Scientist: The target is the major tail protein from Azeevirinae: MTTSPRYTAAEAAYVNSRSGETTPVHWGVLDNETGLFAPFGSPSRDLAEYAAERIAANPNAGWTFVEPVDLVTEEPAAPRFEWTGADYLESGGYRSTGYGAVDHKLGRFFPFSDDPSDPDGSAFTADVAANPHKYAFATDYTITK

The starting antibody Fv is: VH: QVQLQESGPGLVKPSETLSLTCTVSGFSISDGRWHWVRQAPGKGLEWLGVIDHDGNSNYNTPFTSRLTISVDTSKNQFSLKLSSVTAADTAVYYCARHKHLVIDHWGQGTLVTVSS VL: EIVLTQSPDFQSVTPKEKVTITCRASQSVYSALHWYQQKPDQSPKLLIKHAGFLQSGIPSRFSGSGSGTDFTLTINSLEAEDAATYYCQQSLNFPFTFGQGTKLEIK

Where do they meet?

Colleague: All structures and outcomes here are computed, so experiments might show otherwise. HC and LC mark the binder's heavy and light chains, each numbered sequentially. HC loops rest on target Tyr94 and the stretch from Pro111 to Asp114, with HC Arg97 and Lys99 forming salt bridges to that aspartate. The LC covers target Phe112, Phe124, Lys134 and Tyr135.

Scientist: The first round is LC Y30F. The tyrosine lies against target Lys134 and Tyr135. Gain, loss or neutral for binding?

Colleague: Neutral, as predicted, so the start stays. Phenylalanine keeps the contact with target Tyr135, which suggests the hydroxyl adds little.

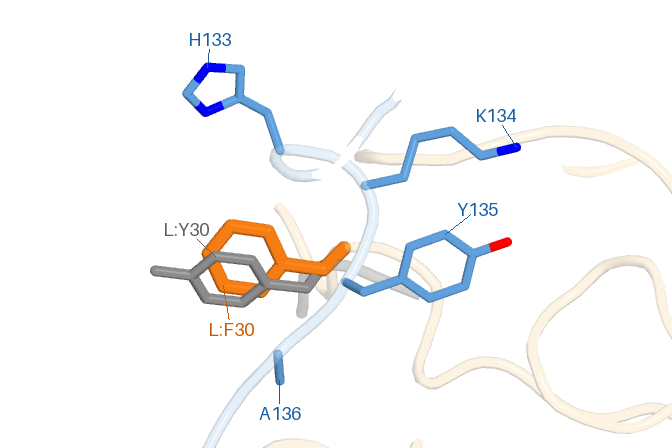
LC Y30F beside target Lys134 and Tyr135, with the old side chain gray, the new one orange and target residues blue. The close-ups each come from a single predicted structure, whose polar contacts are dashed; the discussion ignores those that don't recur across predictions.

Scientist: HC Leu101 touches target Pro111. True or false: HC L101F weakens binding.

Colleague: True, in the prediction, so leucine stays. Phenylalanine also reaches target Glu90 and Ala136, and its backbone hydrogen-bonds to Glu90. Those added contacts don't explain the loss, though the ring may fit awkwardly.

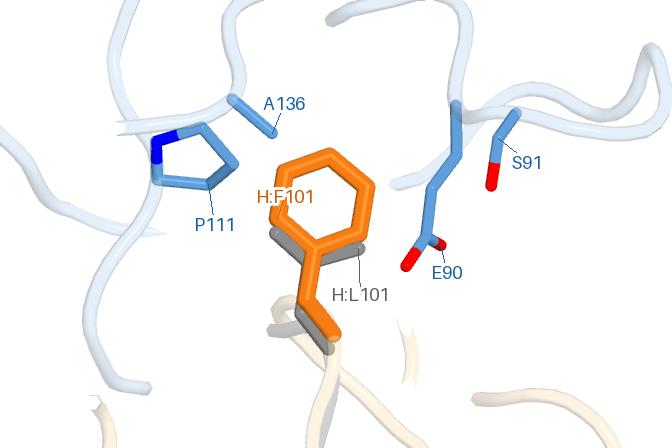
HC L101F with target Glu90, Pro111 and Ala136.

Scientist: Predict the consequence of HC H100K + LC Y30E. The histidine nestles against target Gly98 and Pro111 through Asp114, hydrogen-bonding to Tyr88 and the Ser113 backbone. The LC tyrosine meets target Lys134 and Tyr135.

Colleague: Much weaker engagement is expected, and the pair is dropped. No reliable pose emerges. Trading two rings for flexible, charged side chains may undo their packing, but neither replacement can be blamed individually.

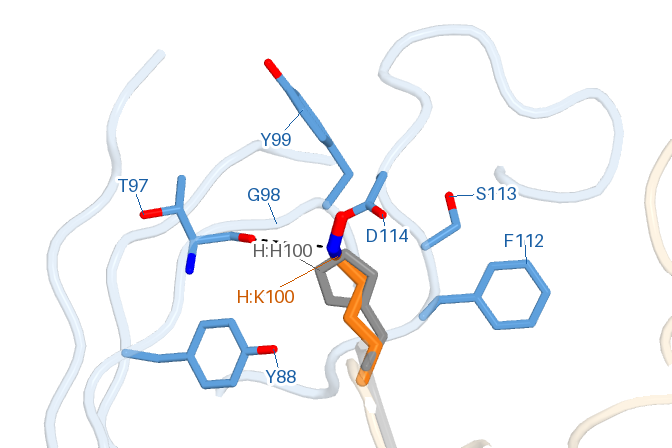
HC H100K with target Tyr88, Phe112, Ser113 and Asp114.

Scientist: HC Asn58 has no lasting contact with the target. Is HC N58S a help, a hindrance or neither?

Colleague: Neither, by the prediction, and it isn't kept. Serine finds no stable partner either, which probably explains the indifference.

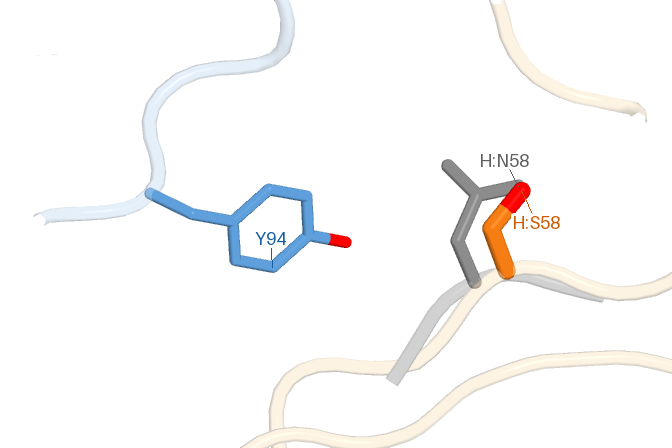
HC N58S near target Tyr94.

Scientist: LC Ser31 touches target Tyr135 and hydrogen-bonds to the Lys134 backbone through both side chain and backbone. Is LC S31Q at least as good as the best design so far?

Colleague: Yes, it is predicted to match it, without displacing it. Glutamine retains the bond between backbones and leans on both target residues, so serine's side-chain bond seems dispensable.

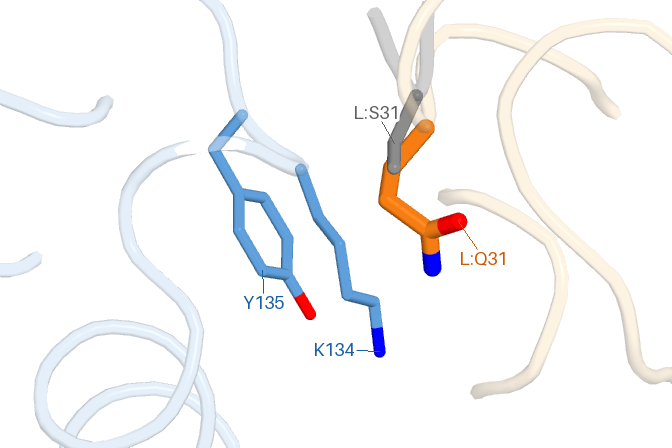
LC S31Q with target Lys134 and Tyr135.

Scientist: HC Arg33 rests on target Tyr94. Should HC R33L count as a gain of binding?

Colleague: Yes, it gains predicted binding and becomes the best design so far. Leucine rests on the same tyrosine. A compact hydrophobic group probably suits that ring better than a long side chain whose charge is costly to shield from water.

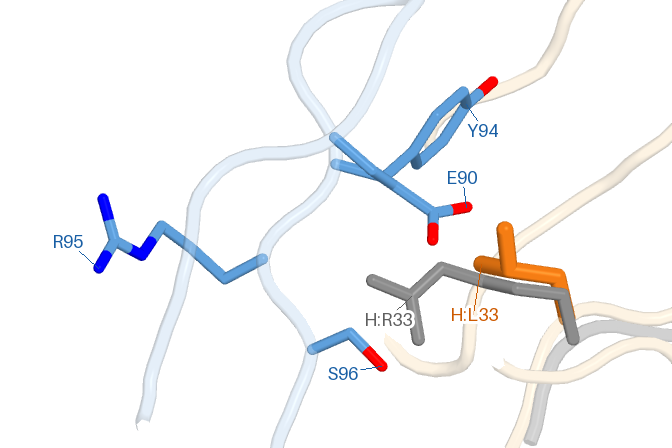
HC R33L with target Glu90, Tyr94 and Ser96.

Scientist: How would you label HC S57M + LC S31Y: gain, loss or neutral? HC Ser57 grazes target Tyr94, while LC Ser31 bonds to the target Lys134 backbone.

Colleague: A large predicted loss, so both serines stay. Methionine still only grazes the target. The new tyrosine contacts target Phe124 and Tyr135 and bonds to the Pro111 backbone, but the Lys134 bonds vanish. Its bulk may displace the loop, although this round doesn't separate the replacements.

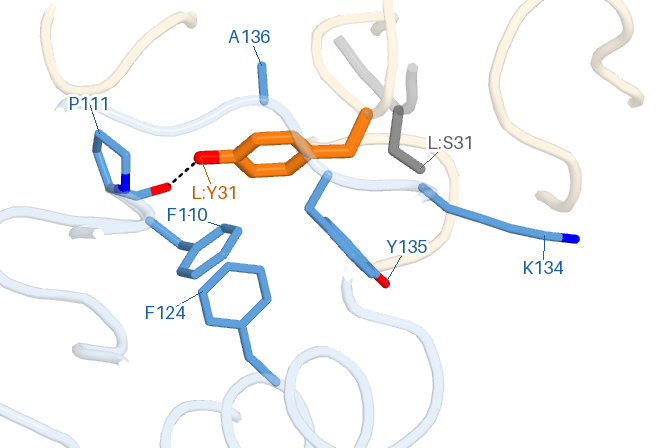
LC S31Y with target Pro111, Phe124, Lys134 and Tyr135.

Scientist: Take that same serine, bonded to target Lys134. True or false: LC S31E weakens binding.

Colleague: False; modelled binding hardly shifts, and serine remains. Glutamate preserves the backbone pairing with target Lys134 and bonds to the Ala136 backbone, while LC His50 loses its bond to target Phe112. As with glutamine, preserving that pairing may be what counts.

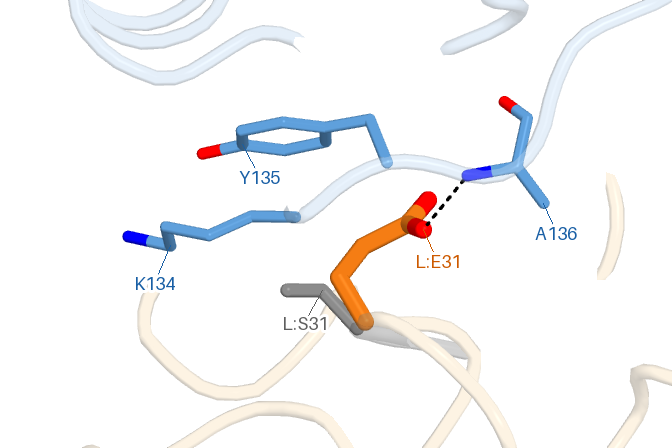
LC S31E with target Lys134, Tyr135 and Ala136.

Scientist: LC Phe94 sits against target Gly92 and Tyr94. What do you expect from LC F94Y?

Colleague: Stronger engagement is predicted, and it joins HC Leu33 in the best design so far. The ring keeps its contacts and adds target Ser91. HC Asn58 gains a backbone hydrogen bond to target Tyr94, though HC His100 loses packing against target Tyr88. The hydroxyl may suit this polar edge and help settle neighbouring loops.

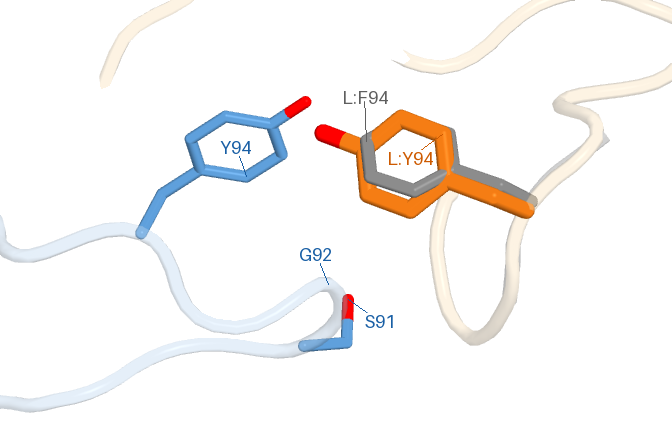
LC F94Y with target Ser91, Gly92 and Tyr94.

Scientist: What is your verdict on HC L33R + LC N93Q? The leucine touches target Tyr94, and the asparagine has no regular target partner.

Colleague: A major hindrance to predicted binding, so neither is kept. Arginine still meets target Tyr94, but that residue loses its contact with HC Val50 and its bonds to the HC Asn56 and Asn58 backbones. Glutamine finds no partner. The earlier round at HC position 33 makes arginine the likelier cause, without clearing glutamine.

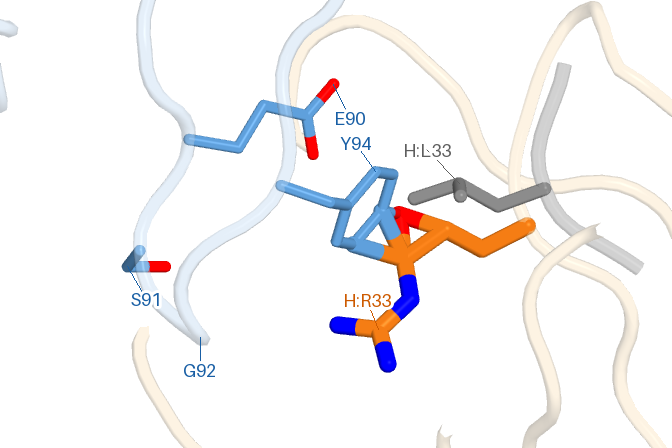
HC L33R with target Glu90, Ser91, Gly92 and Tyr94.

Scientist: LC Tyr94 covers target Ser91, Gly92 and Tyr94. Does LC Y94Q at least match the best design so far?

Colleague: No, its predicted binding falls far short, and tyrosine stays. Glutamine merely brushes target Gly92 and Tyr94. The HC Asn56 bond to target Tyr94 disappears, as does a salt bridge from LC Lys49 to target Asp118. Polarity apparently cannot substitute for a broad ring.

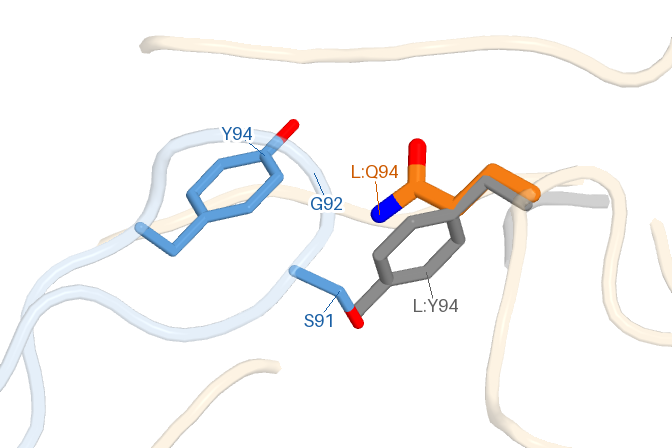
LC Y94Q with target Ser91, Gly92 and Tyr94.

Scientist: HC L33S replaces the leucine lying on target Tyr94. Is that a gain-of-binding variant?

Colleague: No, computed binding drops sharply, so leucine is retained. Serine makes no consistent contact, HC Asn56 loses its bond to target Tyr94, and LC Tyr94 slips off target Ser91. Leucine's advantage therefore seems to involve nonpolar bulk as well as lack of charge.

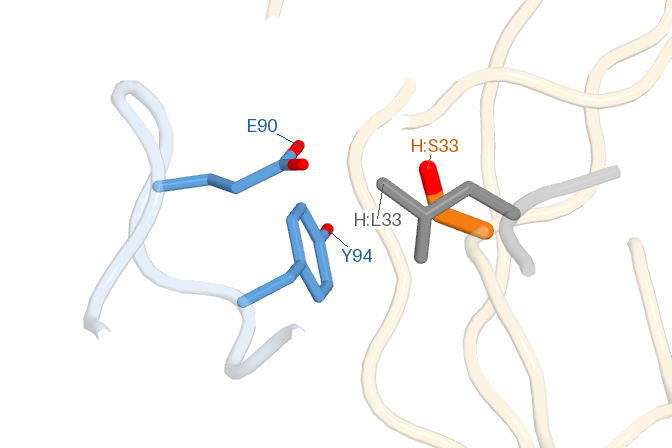
HC L33S with target Glu90 and Tyr94.

Scientist: LC Ser91 only skims target Ser91. Is LC S91T a gain, a loss or neutral?

Colleague: Neutral in the prediction, and not carried forward. Threonine's touch is equally faint, so its extra methyl probably has little to grip.

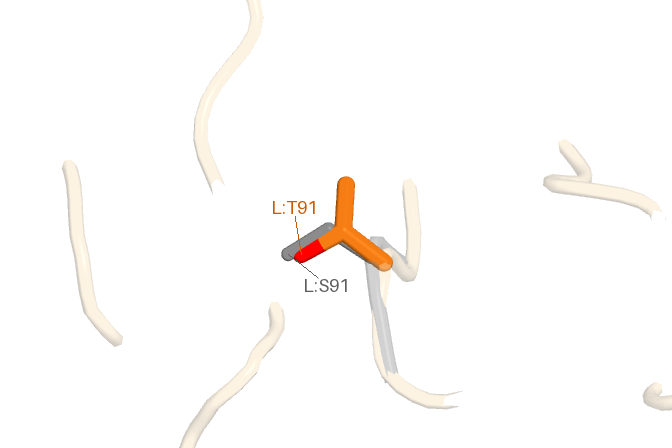
LC S91T, with no target residue near enough to draw.

Scientist: HC Val50 contacts target Tyr94. HC Lys99 forms a salt bridge with target Asp114 and bonds to the Thr97 backbone. True or false: HC V50F + HC K99P weakens binding.

Colleague: True, it is modelled as weaker and set aside. Proline touches target Asp114 but supplies neither polar interaction. Phenylalanine meets target Tyr94, while HC Leu33 and Asn56 lose their hold on it. Lost charge pairing, crowding or both could be responsible.

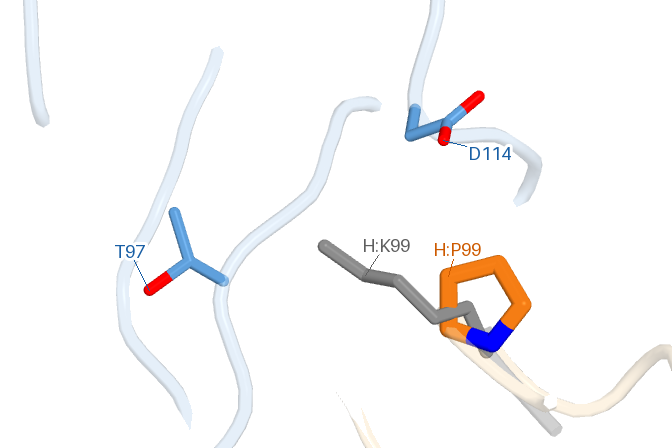
HC K99P with target Thr97 and Asp114.

Scientist: LC Asn93 makes no persistent target contact. Predict the effect of LC N93S.

Colleague: No real change in engagement is expected, so the best design so far stands. Serine just brushes target Ser91, presumably too lightly to matter.

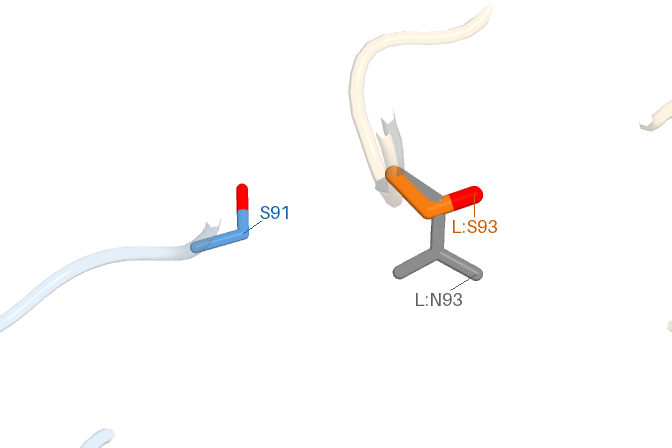
LC N93S near target Ser91.

Scientist: Is LC F53W + LC N93S a help, a hindrance or neither? The phenylalanine lies against target Phe112, Asp120, Ala123 and Phe124, and the asparagine still lacks a partner.

Colleague: A help to predicted binding, and both are kept. Tryptophan retains those contacts, reaches target Asp127 and hydrogen-bonds to Tyr135. HC His100 also trades its bond to target Tyr88 for one to the Phe112 backbone. Since LC N93S alone is neutral, tryptophan's larger ring and its NH donor probably supply the gain.

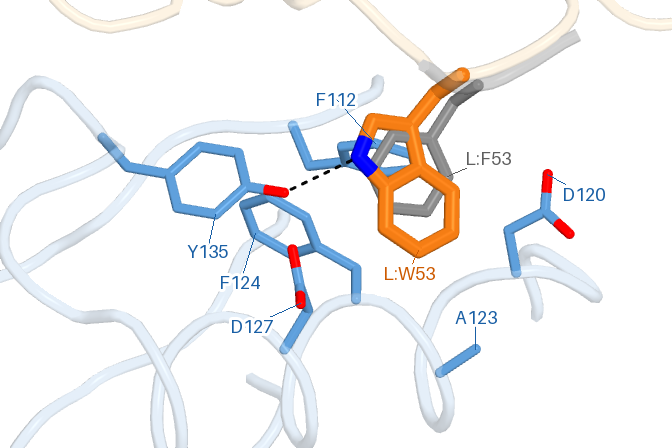
LC F53W with target Phe112, Phe124, Asp127 and Tyr135.

Scientist: Which design is best overall?

Colleague: HC R33L + LC F53W + LC N93S + LC F94Y has a confidently modelled interface and is predicted to bind far better than the start. Its sequence is: VH: QVQLQESGPGLVKPSETLSLTCTVSGFSISDGLWHWVRQAPGKGLEWLGVIDHDGNSNYNTPFTSRLTISVDTSKNQFSLKLSSVTAADTAVYYCARHKHLVIDHWGQGTLVTVSS VL: EIVLTQSPDFQSVTPKEKVTITCRASQSVYSALHWYQQKPDQSPKLLIKHAGWLQSGIPSRFSGSGSGTDFTLTINSLEAEDAATYYCQQSLSYPFTFGQGTKLEIK

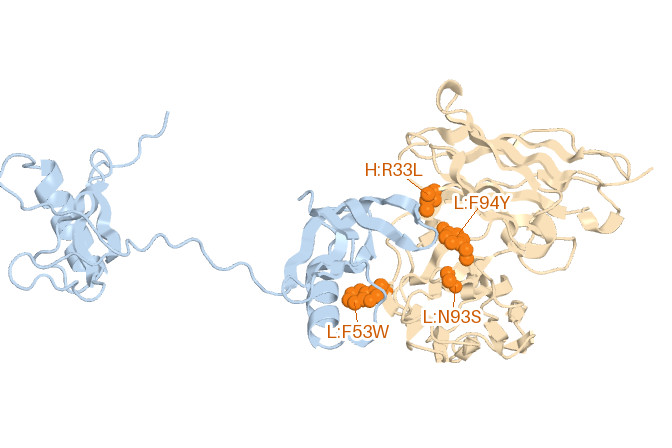
The final complex, with the target pale blue, the binder pale orange and side chains differing from the start as orange spheres.

Scientist: What does this target want from a binder?

Colleague: The predictions favor surrounding target Tyr94 with leucine at HC 33 and tyrosine at LC 94, supported by HC Val50 and the backbones of HC Asn56 and Asn58. They favor tryptophan at LC 53, against the target's Phe112 and Phe124 patch. They also support keeping leucine at HC 101 and, less directly, HC His100 and the positive HC Arg97 and Lys99 beside target Asp114. LC 30 tolerates phenylalanine, and LC 31 accepts glutamine or glutamate with its backbone still paired to target Lys134.

They argue against arginine or serine at HC 33, glutamine at LC 94 and phenylalanine at HC 101. Lysine at HC 100, proline at HC 99, phenylalanine at HC 50, glutamate at LC 30 and tyrosine at LC 31 are suspect too, though only on the evidence of paired replacements.